A binder for this YlxR family protein from an unclassified Eggerthella faces a mixed chemical problem. The site is largely helical, with leucine, valine and methionine lying beside glutamates and glutamines. Greasy side chains need cover from water, while any polar group buried along with them needs a new partner.

Target sequence: MEKRTKQRTCIECRKACQKGELIRIVRTPDGQVEYDPSGKANGRGAYLCSLACLEKALQTHKLDKALRMKVNEEDNERIAQEVMSAVLD

Starting nanobody (VHH): QVQLQESGGGLVQAGGSLRLSCAASAANFSIFLMGWYRQAPGKERAAAAAASEGGYTYAADSVKGRFTISRDNAKNTVYLQMNSLKPEDTAVYYCAAHVLGRRSERYWGQGTQVTVSS

Predicted complex (target, then binder):
Amino acid sequence: MEKRTKQRTCIECRKACQKGELIRIVRTPDGQVEYDPSGKANGRGAYLCSLACLEKALQTHKLDKALRMKVNEEDNERIAQEVMSAVLD
Amino acid sequence: QVQLQESGGGLVQAGGSLRLSCAASAANFSIFLMGWYRQAPGKERAAAAAASEGGYTYAADSVKGRFTISRDNAKNTVYLQMNSLKPEDTAVYYCAAHVLGRRSERYWGQGTQVTVSS
Repeated sequence: MEKRTKQRTCIECRKACQKGELIRIVRTPDGQVEYDPSGKANGRGAYLCSLACLEKALQTHKLDKALRMKVNEEDNERIAQEVMSAVLD
Repeated sequence: QVQLQESGGGLVQAGGSLRLSCAASAANFSIFLMGWYRQAPGKERAAAAAASEGGYTYAADSVKGRFTISRDNAKNTVYLQMNSLKPEDTAVYYCAAHVLGRRSERYWGQGTQVTVSS
């Protein structure tokens, strides 16, 4: 079987990218919002192609609609910290 | 393509302060996550602080409350205000620019030495 490249659309800029190159933010089954660096966490996912797109999506509340939950400012700050920490490693 | 020039390092007594600057030569400074890394003798280079264009900041636990990063996008410059310095902060400090959305792409300055004496 040939392996297929999975693609997802960035919720901010609407560009399609390879899934492994995207930032995944997930709504977990227990209702938490988290950065998912593995891509394997259970839950509804939203994808961003870059930190810049993530920041715009956080500031304009696009994650609320994408994850079907309210994402508050404490969540925004935590998500940004998690993603920046991962980018810096 | 991107050139980074650090300044402001030097010798300072414990408890003192220094302010590092990093001037970037880049066509589109706003797309970068700008950061400061440090490498102490015998250690691996590690992130100390970072600032995005949108105003989010990161600081490593070891420097939280003591180091403050800021950026002036109009001047293509990022700053690291270092207060309450400890001998453990002795390191070469490197400015870094990360291309947003390209996790492997990173540009480095030449580094500036910070030495904190007890």

Residues are numbered sequentially along each chain, without an antibody numbering scheme. Nothing here has been assayed: the structures and all effects on binding are a model's predictions.

In the starting complex, the nanobody's L33 (CDR1), Y37 and A47 (framework), A50 and Y58 (CDR2) and H98 (CDR3) surround target L88. CDR2 also reaches target E55 and Q59. Each candidate is made from the best design so far, called the parent, and compared with it. Changed positions always belong to the binder.

## Candidate 1: positions 52, 56 and 58

Three CDR2 changes come together: S to P at position 52, Y to F at 56 and Y to R at 58. In the parent, S52 hydrogen-bonds to target E55, Y56 packs against target E55, L58, A80 and M84, and Y58 covers target M84, S85 and L88.

The candidate ranks far worse, and no reliable pose emerges. Proline may strain the loop, and arginine may suit the greasy patch poorly, but the effects cannot be separated.

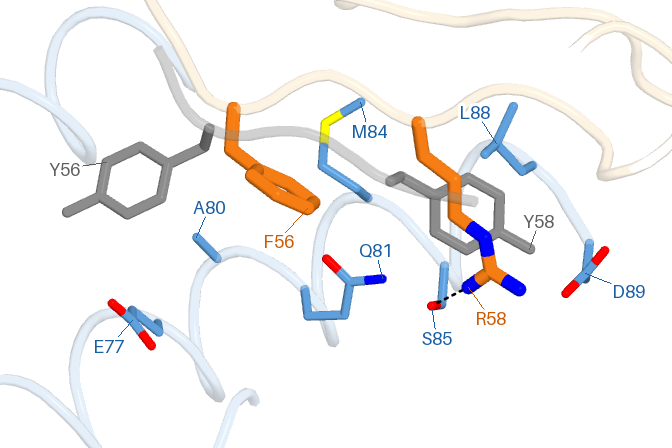
Y to F at 56 and Y to R at 58 near target A80, M84 and L88, with old side chains gray, new ones orange and target residues blue. Throughout, dashed lines are the polar contacts of just the one model drawn; the text follows the consensus of the predictions, so the two can differ.

## Candidate 2: positions 50, 56 and 101

The changes are A to Y at position 50, Y to I at 56 and G to S at 101. A50 touches target L88, Y56 lies across target E55, L58, A80 and M84, and G101 in CDR3 grazes target C49 and S50.

This design ranks far worse, with its placement uncertain. A tyrosine could crowd the space around target L88, while isoleucine cannot reproduce a flat ring.

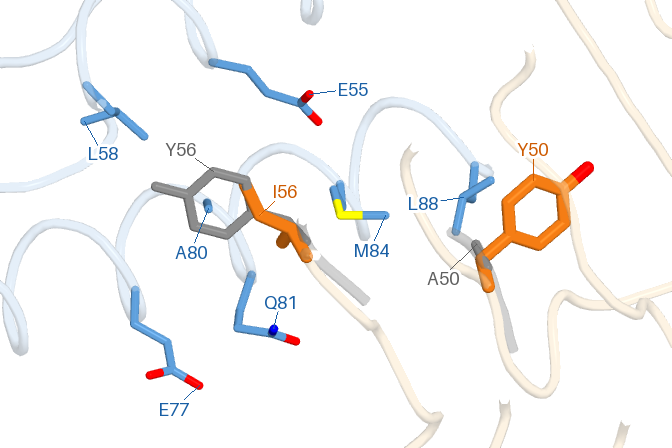
Y to I at 56 and A to Y at 50, with target E55, M84 and L88.

## Candidate 3: positions 33, 101 and 106

Here the changes are L to I at position 33, G to K at 101 and R to L at 106. L33 contacts target L51, M84, V87 and L88, G101 skims target C49 and S50, and R106 in CDR3 hydrogen-bonds to the backbone of target V87 and D89.

It ranks worse. I33 keeps only target L51 and V87, and neither K101 nor L106 holds a contact. Branching nearer the backbone may cost isoleucine some of leucine's reach, though the other changes could contribute.

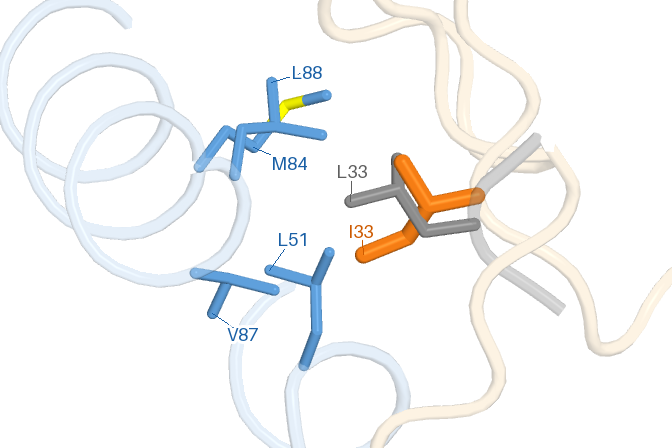
L to I at 33 beside target L51, M84, V87 and L88.

## Candidate 4: position 105

E to K at position 105 reverses the charge of a CDR3 residue with no lasting target contact.

The ranking is essentially unchanged, and the parent stays. K105 also finds no partner. A close approach between the like charges of binder E53 and target E55 disappears, without evident benefit.

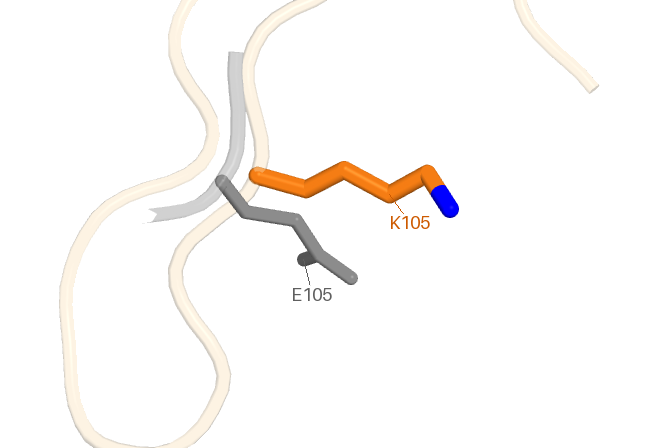
E to K at 105, with no target residue close enough to draw.

## Candidate 5: positions 50, 58 and 98

This candidate combines A to P at position 50, Y to N at 58 and H to Y at 98. All three old residues touch target L88; Y58 also meets target M84 and S85, and H98 target V87.

It ranks far worse and yields no trustworthy complex. Altering three neighbours of one leucine at once plausibly disrupts its enclosure.

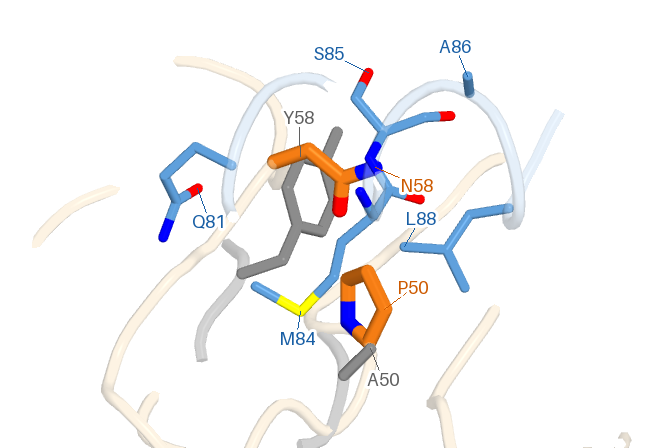
Y to N at 58 and A to P at 50, laid onto the parent's pose near target M84, S85 and L88.

## Candidate 6: positions 58, 98 and 103

The changes are Y to V at position 58, H to F at 98 and R to G at 103. Y58 rests on target M84, S85 and L88, H98 on target V87 and L88, and R103 in CDR3 has no stable partner.

The result ranks worse. V58 loses target S85, while F98, L33 and Y37 all lose target L88. Binder A50 and L100 gain target V87 and V83 respectively, but these apparently do not repay the loosened hold on the leucine.

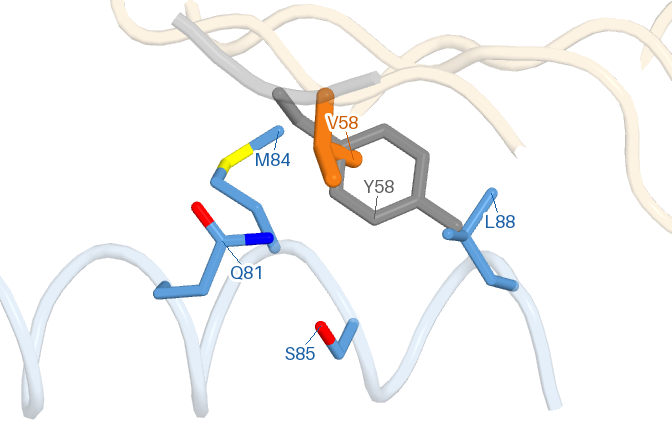
Y to V at 58 beside target Q81, M84, S85 and L88.

## Candidate 7: positions 50, 56 and 106

A to M at position 50 accompanies Y to H at 56 and R to Y at 106. A50 meets target L88, Y56 spans target E55, L58, A80 and M84, and R106 bonds to the target backbone at V87 and D89.

Against the parent, it ranks worse. M50 retains target L88, and H56 adds a hydrogen bond to target E55 but loses target L58. Y106 only brushes target V87. Binder Y58 and H98 also slip off target M84 and L88 respectively, so thinner nonpolar packing may outweigh the new bond.

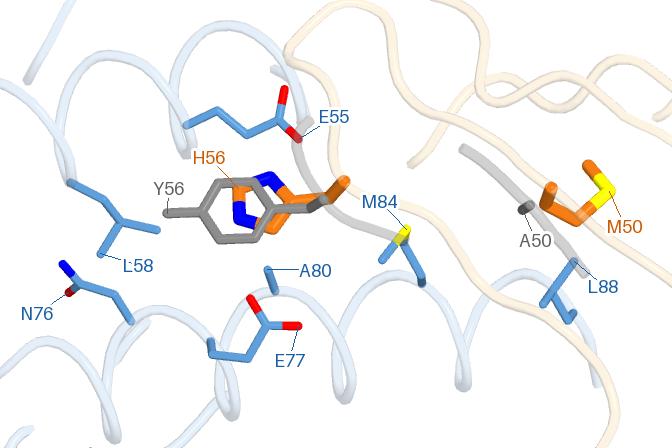
Y to H at 56 and A to M at 50, with target E55, L58, M84 and L88.

## Candidate 8: positions 100, 101 and 106

CDR3 receives L to P at position 100, G to N at 101 and R to I at 106. L100 packs against target L51 and A52, G101 grazes target C49 and S50, and R106 bonds to the backbone of target V87 and D89.

The candidate ranks better, and all three changes carry forward. P100 and I106 make no persistent contact, N101 still only grazes the same pair, and binder Y56 leaves target M84. The contacts do not explain the gain, but the old ones at 100 and 106 appear dispensable.

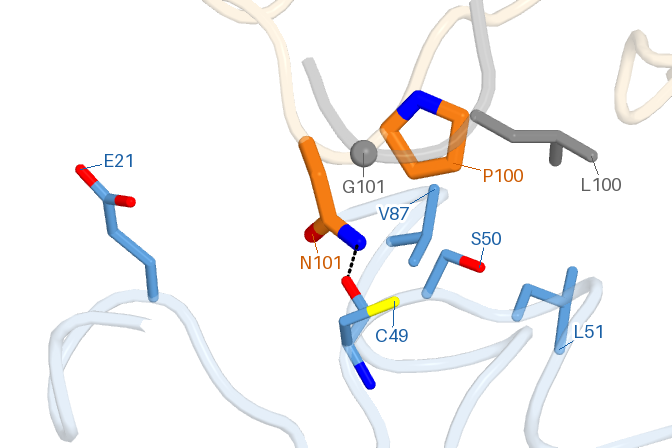
L to P at 100 and G to N at 101 near target C49, S50 and L51, with the old binder laid onto the new pose.

## Candidate 9: position 56

Y to S at position 56 removes a ring that now lies against target E55, L58, N76, E77 and A80.

The serine variant ranks worse. S56 hydrogen-bonds to target E55 through both backbone and side chain, but the ring's packing is gone, and binder Y58 loses target S85. This isolated change suggests that broad coverage matters more here than local hydrogen bonds.

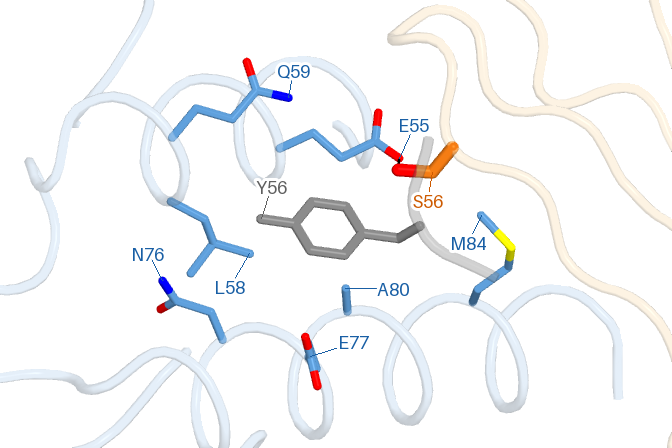
Y to S at 56 among target E55, L58, N76, E77 and A80.

## Candidate 10: positions 56, 58 and 101

The changes are Y to L at position 56, Y to F at 58 and N to Y at 101. Y56 covers target E55, L58, N76, E77 and A80, Y58 covers target M84, S85 and L88, and N101 lightly meets target C49 and S50.

The combination ranks worse. F58 preserves the tyrosine's contacts and Y101 packs against target I23, C49 and S50, but L56 reaches only target E55 and A80. Reduced coverage at 56 is the likeliest cost, as with serine.

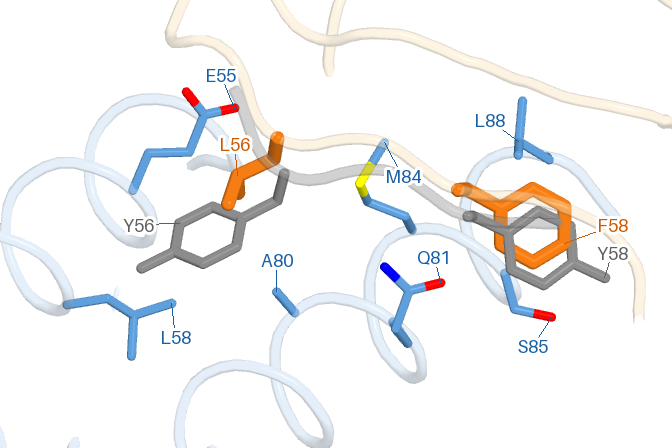
Y to L at 56 and Y to F at 58, with target E55, A80, M84 and L88.

## Candidate 11: positions 52, 53 and 56

CDR2 takes S to Y at position 52, E to Y at 53 and Y to K at 56. All three old residues meet target E55: S52 by a hydrogen bond, E53 as a nearby like charge, and Y56 within its broad packing surface.

This one ranks far worse, without a dependable pose. Any charge advantage may be overwhelmed by adding two bulky rings and removing the one at 56.

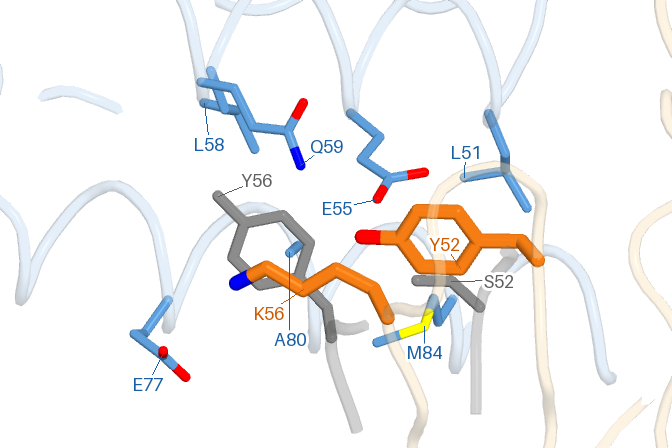
Y to K at 56 and S to Y at 52 near target L51, E55 and L58.

## Candidate 12: position 100

P to E at position 100 replaces a residue that makes no sustained target contact.

The glutamate ranks better and joins the parent. E100 only brushes target S50, too little to explain the result. That serine precedes a helix, whose exposed backbone NH groups could favor a nearby negative charge.

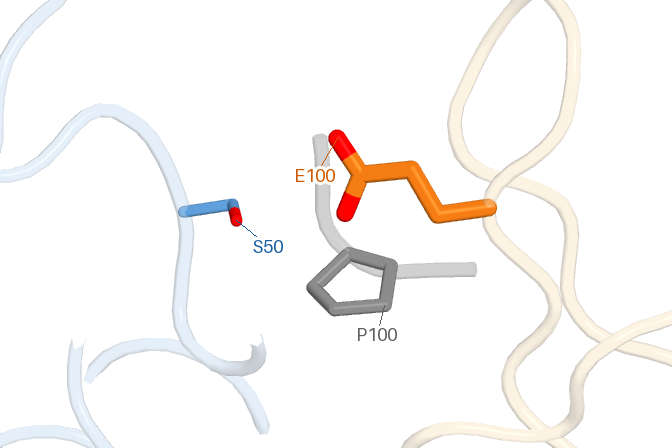
P to E at 100 near target S50, with the old binder laid onto the new pose.

## Candidate 13: position 104

S to I at position 104 alters a CDR3 residue that stays clear of the target.

The two designs rank about level, so the serine stays. I104 makes no steady contact either, and presumably has no target surface to bury.

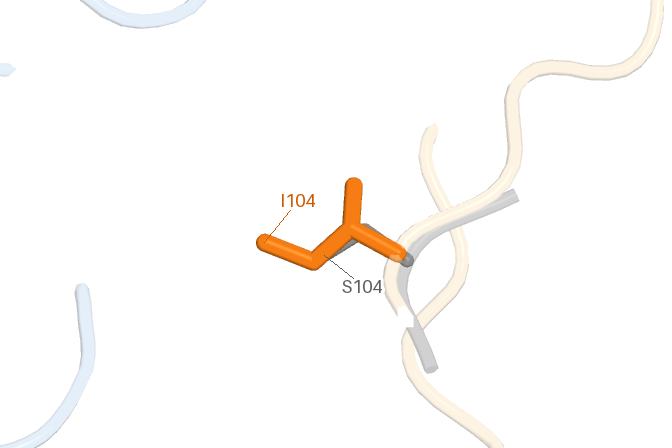
S to I at 104, with no target residue within drawing range.

## Candidate 14: position 52

S to N at position 52 exchanges the hydroxyl that bonds to target E55 for an amide.

The design ranks far worse. Yet N52 still hydrogen-bonds to target E55 and adds packing against it and target L51. Contacts do not account for the drop; the amide's geometry may sit badly in this loop.

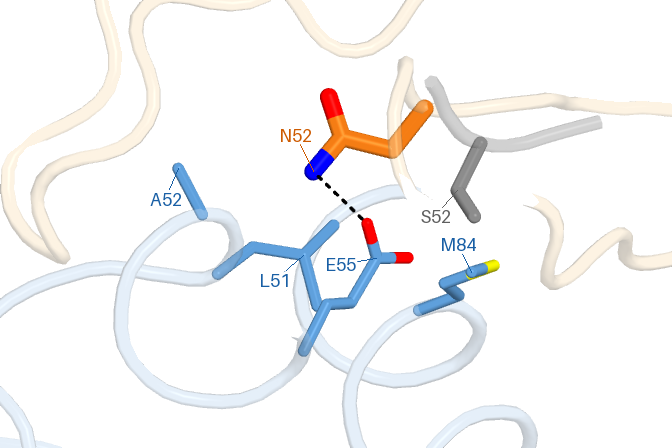
S to N at 52 beside target L51, A52 and E55.

## Candidate 15: positions 32, 33 and 55

F to W at position 32 and L to I at 33, both in CDR1, join G to D at 55 in CDR2. F32 touches target L51 and V87, L33 touches those and target M84 and L88, and G55 has no regular partner.

Together they rank far worse. W32 adds target I23, but I33 again loses target M84 and L88, and D55 brings a negative charge to the edge of target E55. Binder G54 loses its bond to target Q59, and Y58 leaves target M84. Poorer packing and repulsion may both contribute.

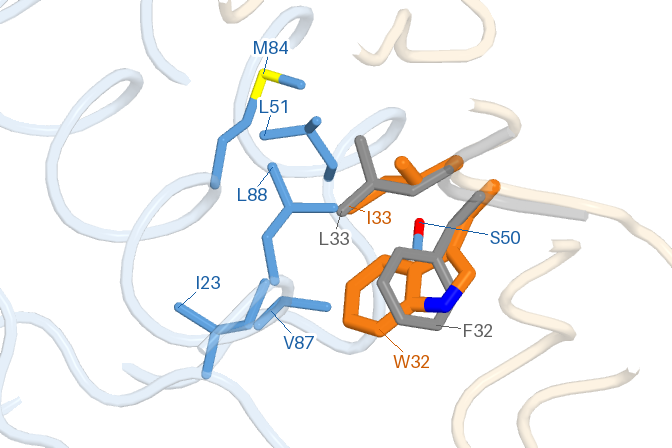
L to I at 33 and F to W at 32 near target I23, L51 and V87, with the old binder laid onto the new pose.

## Candidate 16: positions 52, 55 and 58

The changes are S to K at position 52, G to H at 55 and Y to F at 58. S52 bonds to target E55, G55 lacks a steady contact, and Y58 lies on target M84, S85 and L88.

The candidate ranks better, and all three are kept. K52 packs against target L51, H55 packs against and hydrogen-bonds to target Q59, and F58 extends to target Q81. Binder G54 gives up its backbone bonds to target E55 and Q59, while E53 gains one to target E55 and packs against it and target A52. CDR2 appears to settle into a new arrangement, for which no single change can take credit.

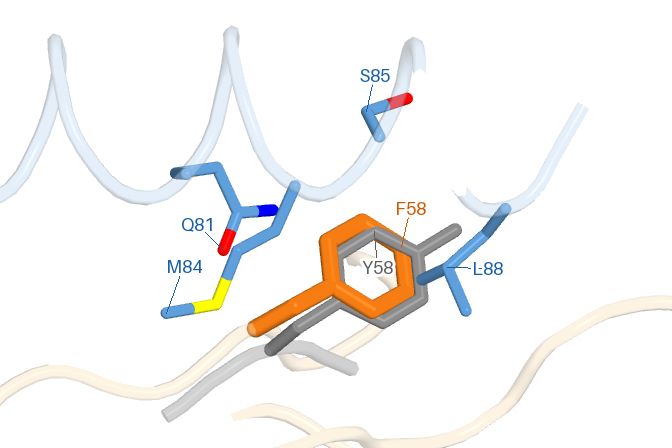
Y to F at 58 beside target Q81, M84, S85 and L88.

## The resulting design

Candidate 16 is the best overall and ranks far better than the start, with a confidently predicted interface. It carries K52, H55, F58, E100, N101 and I106.

Final sequence: QVQLQESGGGLVQAGGSLRLSCAASAANFSIFLMGWYRQAPGKERAAAAAAKEGHYTFAADSVKGRFTISRDNAKNTVYLQMNSLKPEDTAVYYCAAHVENRRSEIYWGQGTQVTVSS

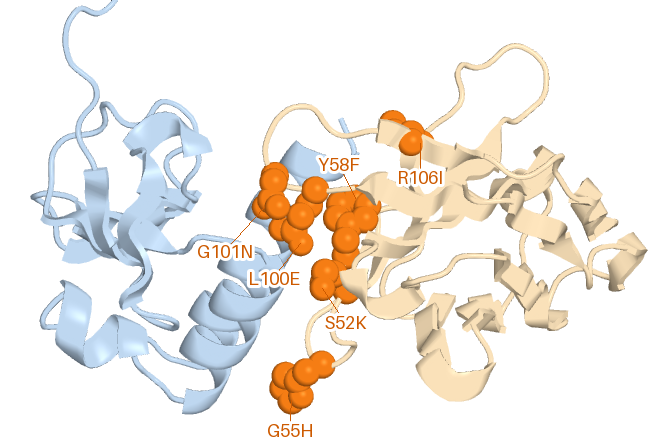
The final complex, with the target pale blue, the binder pale orange and side chains that differ from the start as orange spheres.

## What this target wants

The predictions favor a close nonpolar enclosure of target L88, supplied by binder L33, Y37, A47, A50, F58 and H98, with Y37 also bonding to its backbone. Leucine at 33 and an aromatic ring at 58 extend that cover over target M84. Position 56 favors tyrosine, which in the final model packs between target helices and hydrogen-bonds to target E73 and N76.

Polar groups line the margins of that model. Binder H55 pairs with target Q59, E100 bonds to the backbone of target L51, and R102 forms a salt bridge with target E21. Lysine at 52 packs against target L51, though it is tested only alongside H55 and F58.

The predictions argue against shrinking position 56 or placing asparagine at 52. Less directly, since other changes accompany them, they disfavor isoleucine at 33, aspartate at 55 and replacements for alanine at 50. The changes tried at 104 and 105, which do not reach the target, make little difference.